Target, the fatty acid kinase subunit A-like middle domain-containing protein from Bacillota: MGVHSIDAEDDQFAYRYDTQLLIERRDQDLVKIHFHTNEPWKILEYCNSIGDIFDIVVEDMIRQANGQQG

Starting antibody Fv: VH: EVKLVESGGGLVAPGGSLKLSCAASGFTSNNNDMSWVRQTPEKRLEWVAYITSSGSTTYYPDTVKGRFTISRDNAKNTLYLQMSSLKSEDTAIYYCIRDYNNSYYWGQGTTLTVSS VL: DVLMTQTPLSLPVSLGDQASISCRSSQTLELRKGLHSVEWYLQKPGQSPKLLIYRVSKRFSGVPDRFSGSGSGTDFTLKISRVEAEDLGVYYCFQDFFLPSTFGGGTKLEIK

Computed backbone of the complex, before any changes:
């Protein structure tokens, strides 16, 4: 899933969730995921299918921009 | 505006120790992984330490493992690099890096020189 | 560790030329189609590196559209459609997908 921007000058809220995690794969390599997406649950499900996921952070950037917790 | 300011660089004899600091300001979230990257006199860029946003996971390449320790104090918005058993090969500009909004923000760097 | 091999090491050009810089990784940087992370940086003398391209092909804010990135798997390319004087410096590719994150060796873009 790539980053999709609505407008280069107004790139706010092109994707709602800032998703970060680590994946430990079978051979002890670590993969870092940091991704903006509207569907973090799909990214998490995929990553979990290929290794152990941990240090998971999902932030709601729209709620944060509005002064809310996210 | 976001800002990263490194400090603590200087001249150290081989075998010595030094602690670098990086003060962060203007970031709207503390949920950012951070790193130290160095640039050698030959202009090679080398990633030397990584720490997750919470501090729960750290990672080092073999070249510095056991000699360098990355840590962070999120209450003070400060990243650290404790370096020990320094070698001439550690001479470099050390940059503080913050992973923020799908981009890496770099400080201006602080210079370590290891020389007898 | 993932080795990032940049070619050429030096790229002499005339202003207005197209320039192309290649970066090859020692293993695929893609878990599945579209899930990959390769960046390109430009470092001018006396400055820290500055981001040009992230996620293989996305221009960072303020980067002119003459810069473009492409690639997949193990092969990645940065192109400059018409080189200007402000584009001179050292270019680095970077992967932050497999830890430890690694840089290419650099490509110096310079005037013939």

The site spans target strands bearing Leu22, Leu30, Lys32, His34 and Glu59, a helix bearing Tyr46, and the loop residue Asp55. Antibody residues carry H: or L: for the heavy or light chain and are numbered sequentially along each chain. Unprefixed residues belong to the target.

All structures and outcomes here are computed predictions, untested by experiment. Each candidate is made from and compared with the template, the best design so far, beginning with the starting antibody.

## Candidate 1

Problem: What follows from changing H:Tyr59 to Trp in CDR-H2 and L:Leu99 to Met in CDR-L3?

Solution: Predicted affinity is much lower. Both original side chains rest on Leu30, and L:Leu99 also forms a backbone hydrogen bond with it. The candidate has no reliable pose. Both replacements are hydrophobic, so shape may matter here.

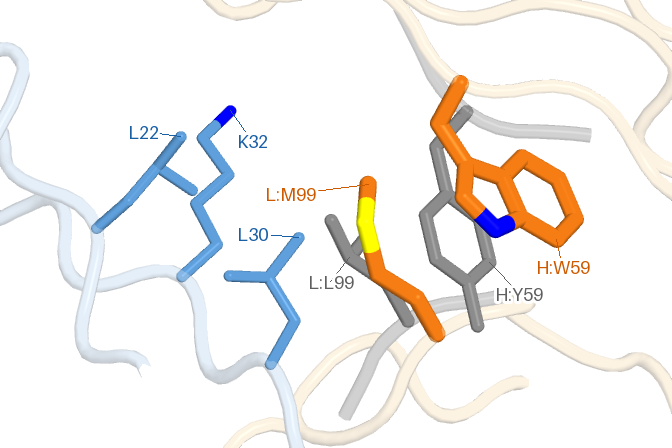
L:Leu99 to Met and H:Tyr59 to Trp near Leu22, Leu30 and Lys32, with old side chains gray, new ones orange and target residues blue. Each close-up shows one of several predicted models, with close polar atoms joined by dashes; the text follows the consensus of the predictions, so the two can differ.

## Candidate 2

Problem: How does the antibody fare with H:Thr52 to Asp in CDR-H2 and L:Gly34 to Lys in CDR-L1?

Solution: The pair is predicted to impair binding severely, leaving the pose uncertain. H:Thr52 lies against Asp55, which could repel another carboxylate. L:Gly34 only grazes Met1 and Phe35, but lysine may not suit its loop.

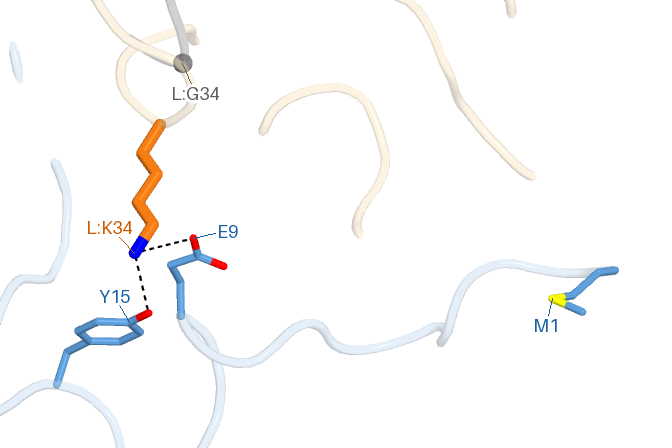
L:Gly34 to Lys, with Met1, Glu9 and Tyr15.

## Candidate 3

Problem: What is the effect of H:Asn32 to Glu and H:Asp33 to Lys in CDR-H1, with L:Leu35 to Ile in CDR-L1?

Solution: Predicted affinity is lower. H:Asp33 forms a salt bridge with Lys32, whereas the like-charged lysine hardly meets it. L:Ile35 keeps leucine's contact with Phe35 but loses Tyr46, and H:32 has no steady contact either way. The pose moves: L:Asp96 pairs with Lys32, but H:Asn31 loses its backbone bond to Gln20. The charge reversal is a plausible cause.

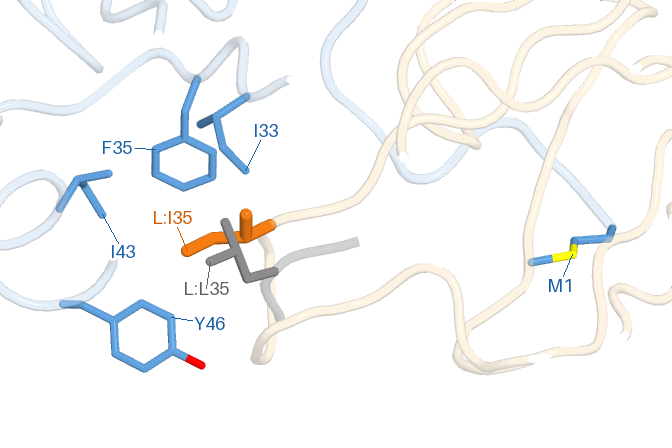
L:Leu35 to Ile, with Ile33, Phe35, Ile43 and Tyr46.

## Candidate 4

Problem: What do L:Leu31 to Ile in CDR-L1 and L:Leu99 to Arg do together?

Solution: Predicted affinity is far lower, with no dependable placement. L:Leu31 touches Ile50 and hydrogen-bonds to Tyr46 through its backbone, which isoleucine's branching might disturb. Arginine would bring charge against hydrophobic Leu30.

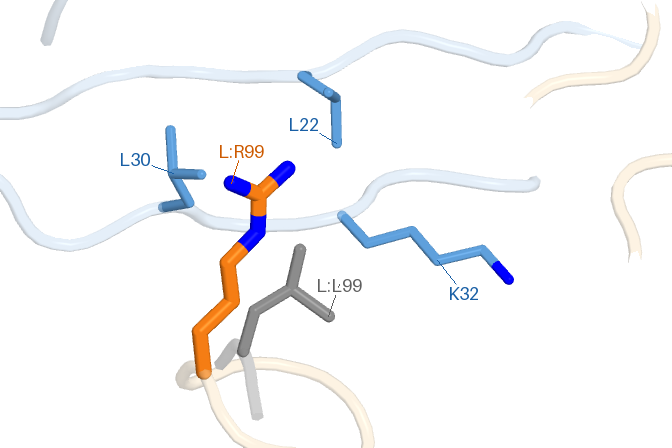
L:Leu99 to Arg, overlaid on the template's pose, with Leu22, Leu30 and Lys32.

## Candidate 5

Problem: Where do H:Tyr50 to Arg in CDR-H2 and L:Arg32 to Tyr in CDR-L1 lead?

Solution: They are predicted to impair binding. H:Tyr50 covers Leu22 and Lys32, while arginine merely brushes Gln20 and His34. L:32 trades Tyr46 for Lys42 and Ile43. The antibody shifts, losing the H:Asp33 salt bridge and the H:Asn31 bond to Gln20. A positive charge may be unwelcome near Lys32.

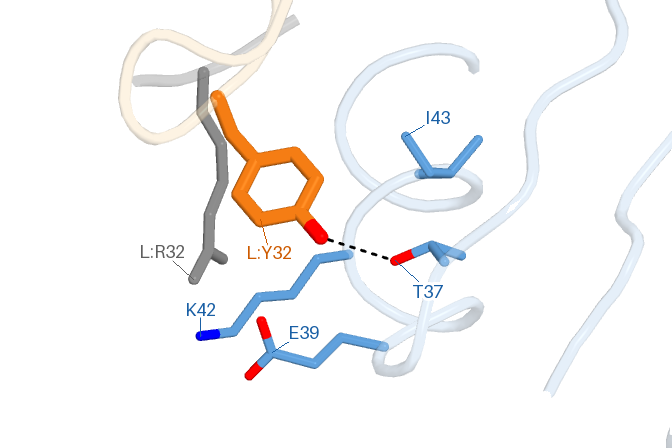
L:Arg32 to Tyr, with the old binder overlaid on the new pose, near Lys42 and Ile43.

## Candidate 6

Problem: What comes of H:Asp99 to Gln and H:Tyr104 to Lys in CDR-H3, plus L:Phe97 to Thr in CDR-L3?

Solution: Predicted affinity is higher, and this becomes the template. H:Gln99 replaces aspartate's salt bridge to Lys32 with a hydrogen bond, keeps the bond to His34 and also packs against that ring. H:104 loses its bond to Lys32. L:Thr97 gives up packing on Val31 and Ile33 but retains the backbone bond to Lys32.

In the shifted pose, Lys32 pairs with L:Asp96 instead of H:Asp33, L:Leu35 gains Ile43, and L:Leu31 leaves Ile50. The new fit may outweigh the losses, but no single change can be credited.

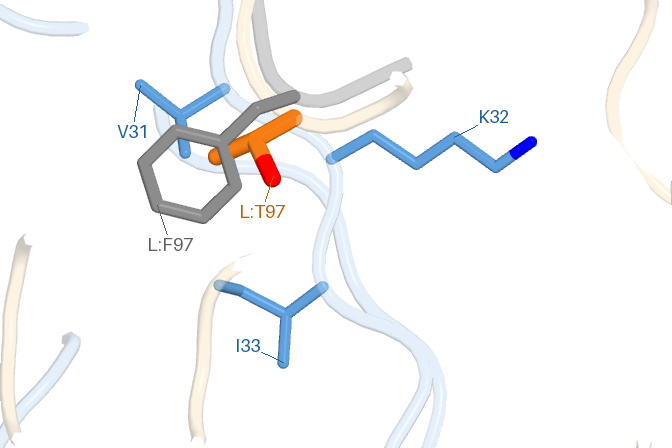
L:Phe97 to Thr, with Val31, Lys32 and Ile33.

## Candidate 7

Problem: How do L:Phe60 to Ser in CDR-L2 and L:Leu99 to Glu affect the design?

Solution: A steep loss of binding is predicted, and no trustworthy pose emerges. L:Phe60 has no steady target contact. L:Leu99 now packs against both Leu30 and Lys32, so suspicion falls on glutamate, despite its charge complementing lysine.

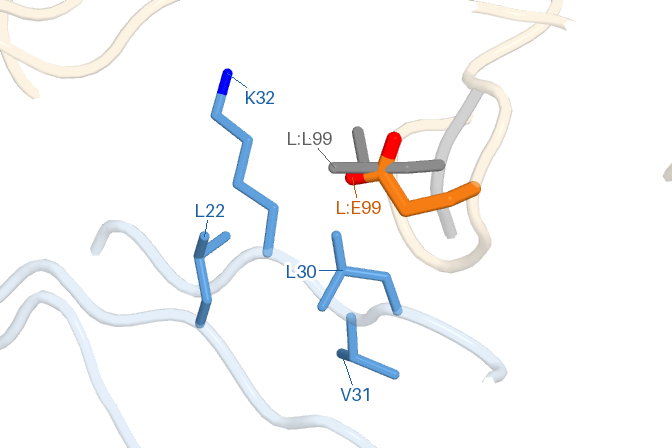
L:Leu99 to Glu, overlaid on the template's pose, with Leu30, Val31 and Lys32.

## Candidate 8

Problem: What happens with H:Ser29 to Ala in CDR-H1, H:Thr52 to Tyr, and L:Asp96 to Pro in CDR-L3?

Solution: Predicted affinity is much lower, and the complex is unresolved. Alanine lacks the hydroxyl that bonds to Glu59, tyrosine may crowd threonine's place against Leu22 and Asp55, and proline cannot form the salt bridge to Lys32. Any could be responsible.

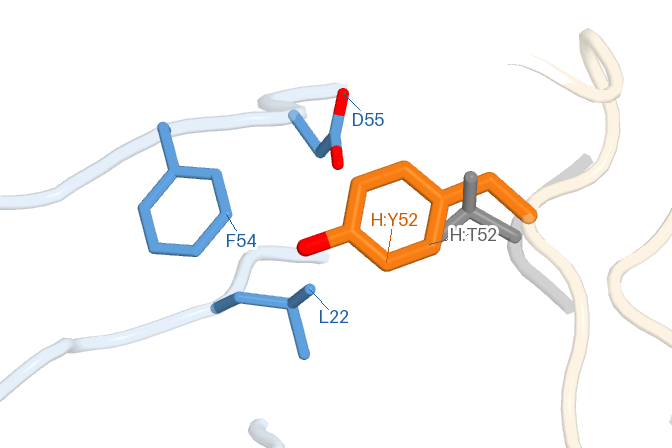
H:Thr52 to Tyr, overlaid on the template's pose, with Leu22, Phe54 and Asp55.

## Candidate 9

Problem: What results from H:Asn102 to Ile in CDR-H3 with L:Leu99 to Val?

Solution: The combination is predicted to impair binding greatly and yields no credible pose. Isoleucine cannot reproduce asparagine's side-chain hydrogen bonding at His36, and the shorter valine may not span Leu30 and Lys32.

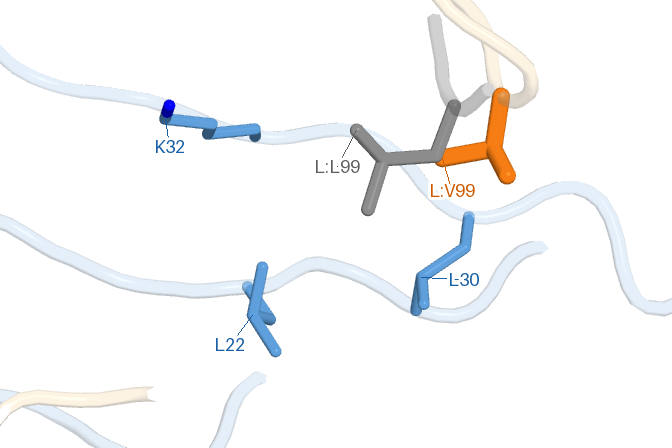
L:Leu99 to Val, overlaid on the template's pose, with Leu22, Leu30 and Lys32.

## Candidate 10

Problem: What if L:Leu99 to Val comes with H:Asn101 to Ser in CDR-H3 and the framework change L:Tyr54 to Ser?

Solution: Again predicted affinity is far lower, with the placement in doubt. H:Asn101 rests on Gln12, and L:Tyr54 skims Asp10 and Asp11. Those contacts may matter, but the valine shared with candidate 9 is the simpler explanation.

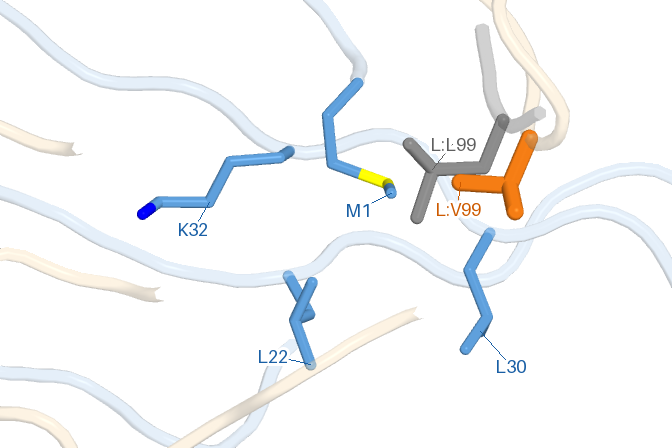
L:Leu99 to Val, with Leu22, Leu30 and Lys32.

## Candidate 11

Problem: How does the design respond to L:Gly34 to Asn, L:Leu35 to Arg and, in CDR-L2, L:Arg59 to Gly?

Solution: Predicted affinity is sharply lower, and no firm pose is found. L:Gly34 and L:Arg59 only graze Phe35 and Asp10, respectively. L:Leu35 nestles among Phe35, Ile43 and Tyr46, a hydrophobic patch that probably accepts arginine poorly.

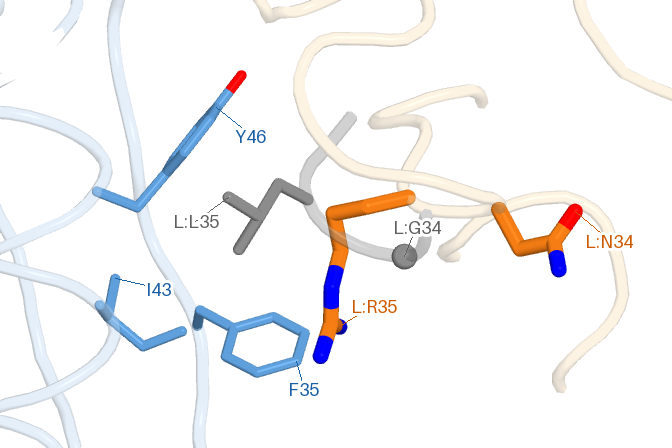
L:Leu35 to Arg and L:Gly34 to Asn, overlaid on the template's pose, with Phe35, Ile43 and Tyr46.

## Candidate 12

Problem: What is the result of combining H:Thr52 to Asp with L:Leu99 to Glu?

Solution: This is predicted to impair binding heavily, with no settled pose. One acid would face Asp55, and the other would replace leucine's nonpolar contact with Leu30 and Lys32. Both appear in earlier losses, so neither is singled out.

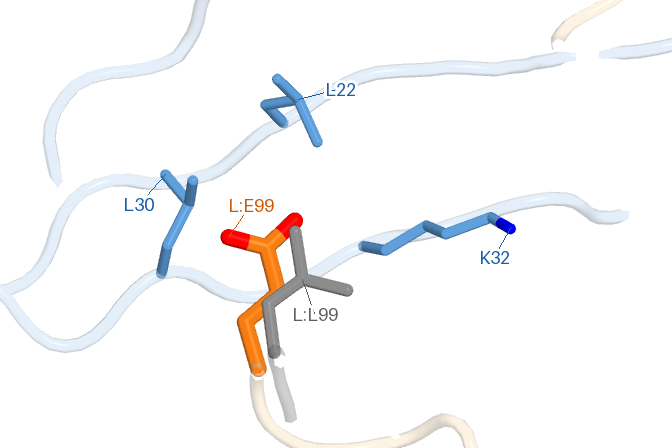
L:Leu99 to Glu, overlaid on the template's pose, with Leu22, Leu30 and Lys32.

## Candidate 13

Problem: What do L:Asp96 to His and L:Phe98 to His do in CDR-L3?

Solution: Predicted affinity is much lower, and the antibody cannot be placed reliably. L:96 loses the charge that pairs with Lys32, as in candidate 8, while a more polar ring replaces the phenylalanine lying on Val31.

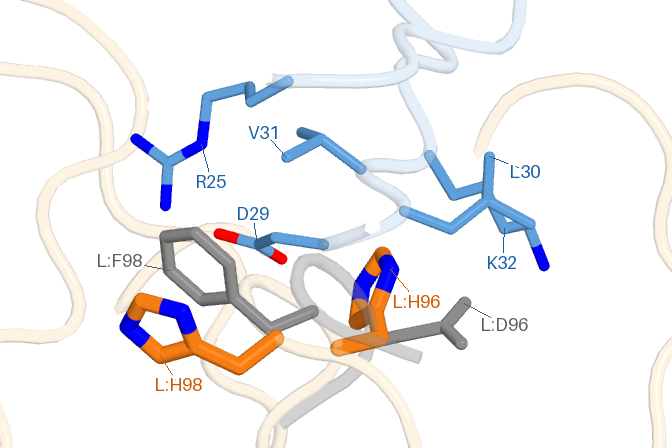
L:Phe98 to His and L:Asp96 to His, overlaid on the template's pose, with Val31 and Lys32.

## Candidate 14

Problem: What follows from H:Met34 to Ser in CDR-H1 and L:Phe98 to Leu?

Solution: The pair is predicted to improve binding and is carried forward. H:34 has no steady target contact before or after. L:Leu98 exchanges packing on Val31 for light touches on Arg25, Asp29, Leu30 and Val31. H:Asp33 regains its Lys32 salt bridge and bonds to His34, while H:Gln99 and H:Asn102 lose their hydrogen bonds to His34 and His36, respectively. The benefit may be indirect, through the neighbouring H:Asp33.

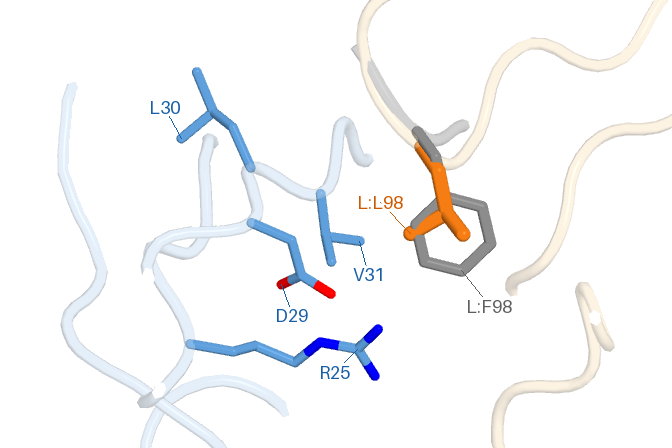
L:Phe98 to Leu, with Arg25, Asp29, Leu30 and Val31.

## Candidate 15

Problem: How do L:Ser61 to Ala in CDR-L2 and L:Leu99 to Asp fare?

Solution: Predicted affinity is far lower, without a convincing pose. L:Ser61 makes no lasting target contact, which points toward the short, charged aspartate failing to cover Leu30 and Lys32.

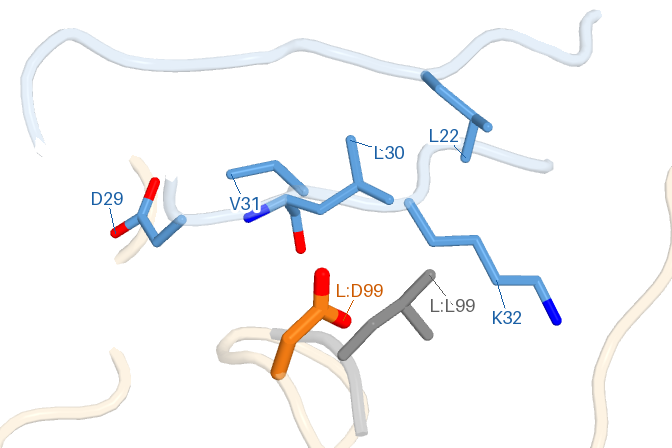
L:Leu99 to Asp, overlaid on the template's pose, with Asp29, Leu30 and Lys32.

## Candidate 16

Problem: What comes of H:Ser56 to Asn in CDR-H2 with H:Asn102 to Ile?

Solution: Predicted affinity is higher, and both changes are kept. H:56 loses its hydrogen bond to Asp55, but H:Thr52 and H:Ser54 now bond there, and H:Ser53 bonds to Gln20. H:Ile102 keeps the packing on His36 and adds Asp11. Either change could explain the gain. Isoleucine's acceptance here further implicates valine in candidate 9, although the templates differ.

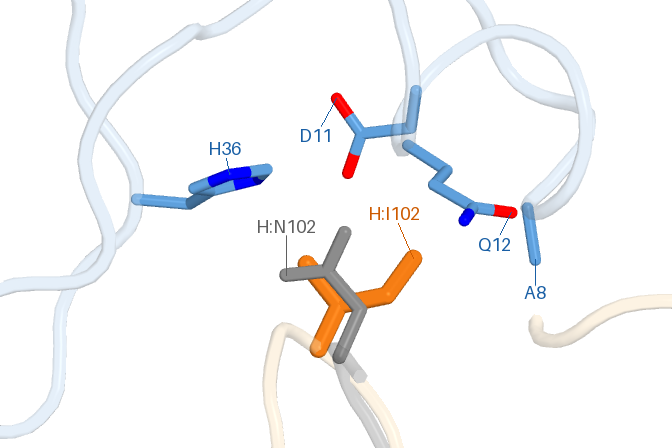
H:Asn102 to Ile, with Ala8, Asp11, Gln12 and His36.

## The resulting design

Candidate 16 is the best overall. It combines the changes of candidates 6, 14 and 16, has a confidently modelled interface, and has much higher predicted affinity than the starting antibody.

Final sequences: VH: EVKLVESGGGLVAPGGSLKLSCAASGFTSNNNDSSWVRQTPEKRLEWVAYITSSGNTTYYPDTVKGRFTISRDNAKNTLYLQMSSLKSEDTAIYYCIRQYNISKYWGQGTTLTVSS VL: DVLMTQTPLSLPVSLGDQASISCRSSQTLELRKGLHSVEWYLQKPGQSPKLLIYRVSKRFSGVPDRFSGSGSGTDFTLKISRVEAEDLGVYYCFQDTLLPSTFGGGTKLEIK

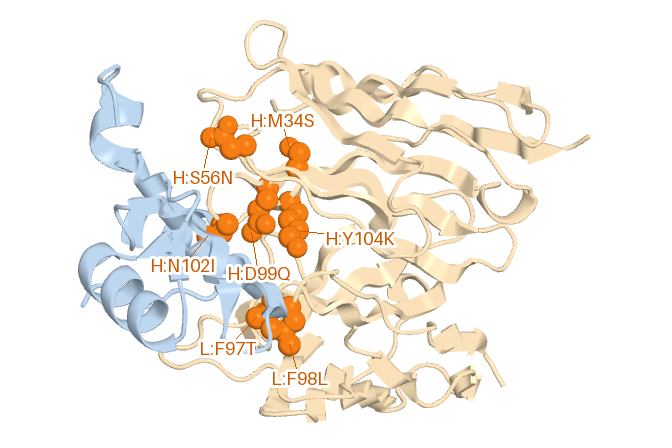
The whole final complex, target pale blue and binder pale orange, with side chains that differ from the start as orange spheres.

## What the predictions favor

The predictions favor a binder organized around the strand containing Leu30 and Lys32. L:Thr97 and L:Leu99 bond to its backbone, while H:Tyr50 and H:Tyr59 pack on its side chains. Keep leucine at L:99: every candidate with Met, Arg, Glu, Val or Asp there fares far worse, though always alongside other changes.

Lys32 is best served by acids at H:33 and L:96, with glutamine accepted at H:99. Positive charge at H:33 or H:50 appears unfavorable. H:Lys104 also lies near Lys32 in the final model, so its presence is no proof of benefit.

Asp55, Glu59 and Gln20 suit small, neutral hydrogen-bonding residues: H:Ser29, H:Asn31, H:Thr52, H:Ser53, H:Ser54 and H:Thr57. Avoid acid or bulk at H:52. Leucine at L:35 suits the hydrophobic patch of Ile33, Phe35, Ile43 and Tyr46, where charge is best avoided, and isoleucine at H:102 fits against His36. Aromatic rings at L:97 and L:98 appear dispensable. Because changes always come in groups, each of these preferences remains an inference.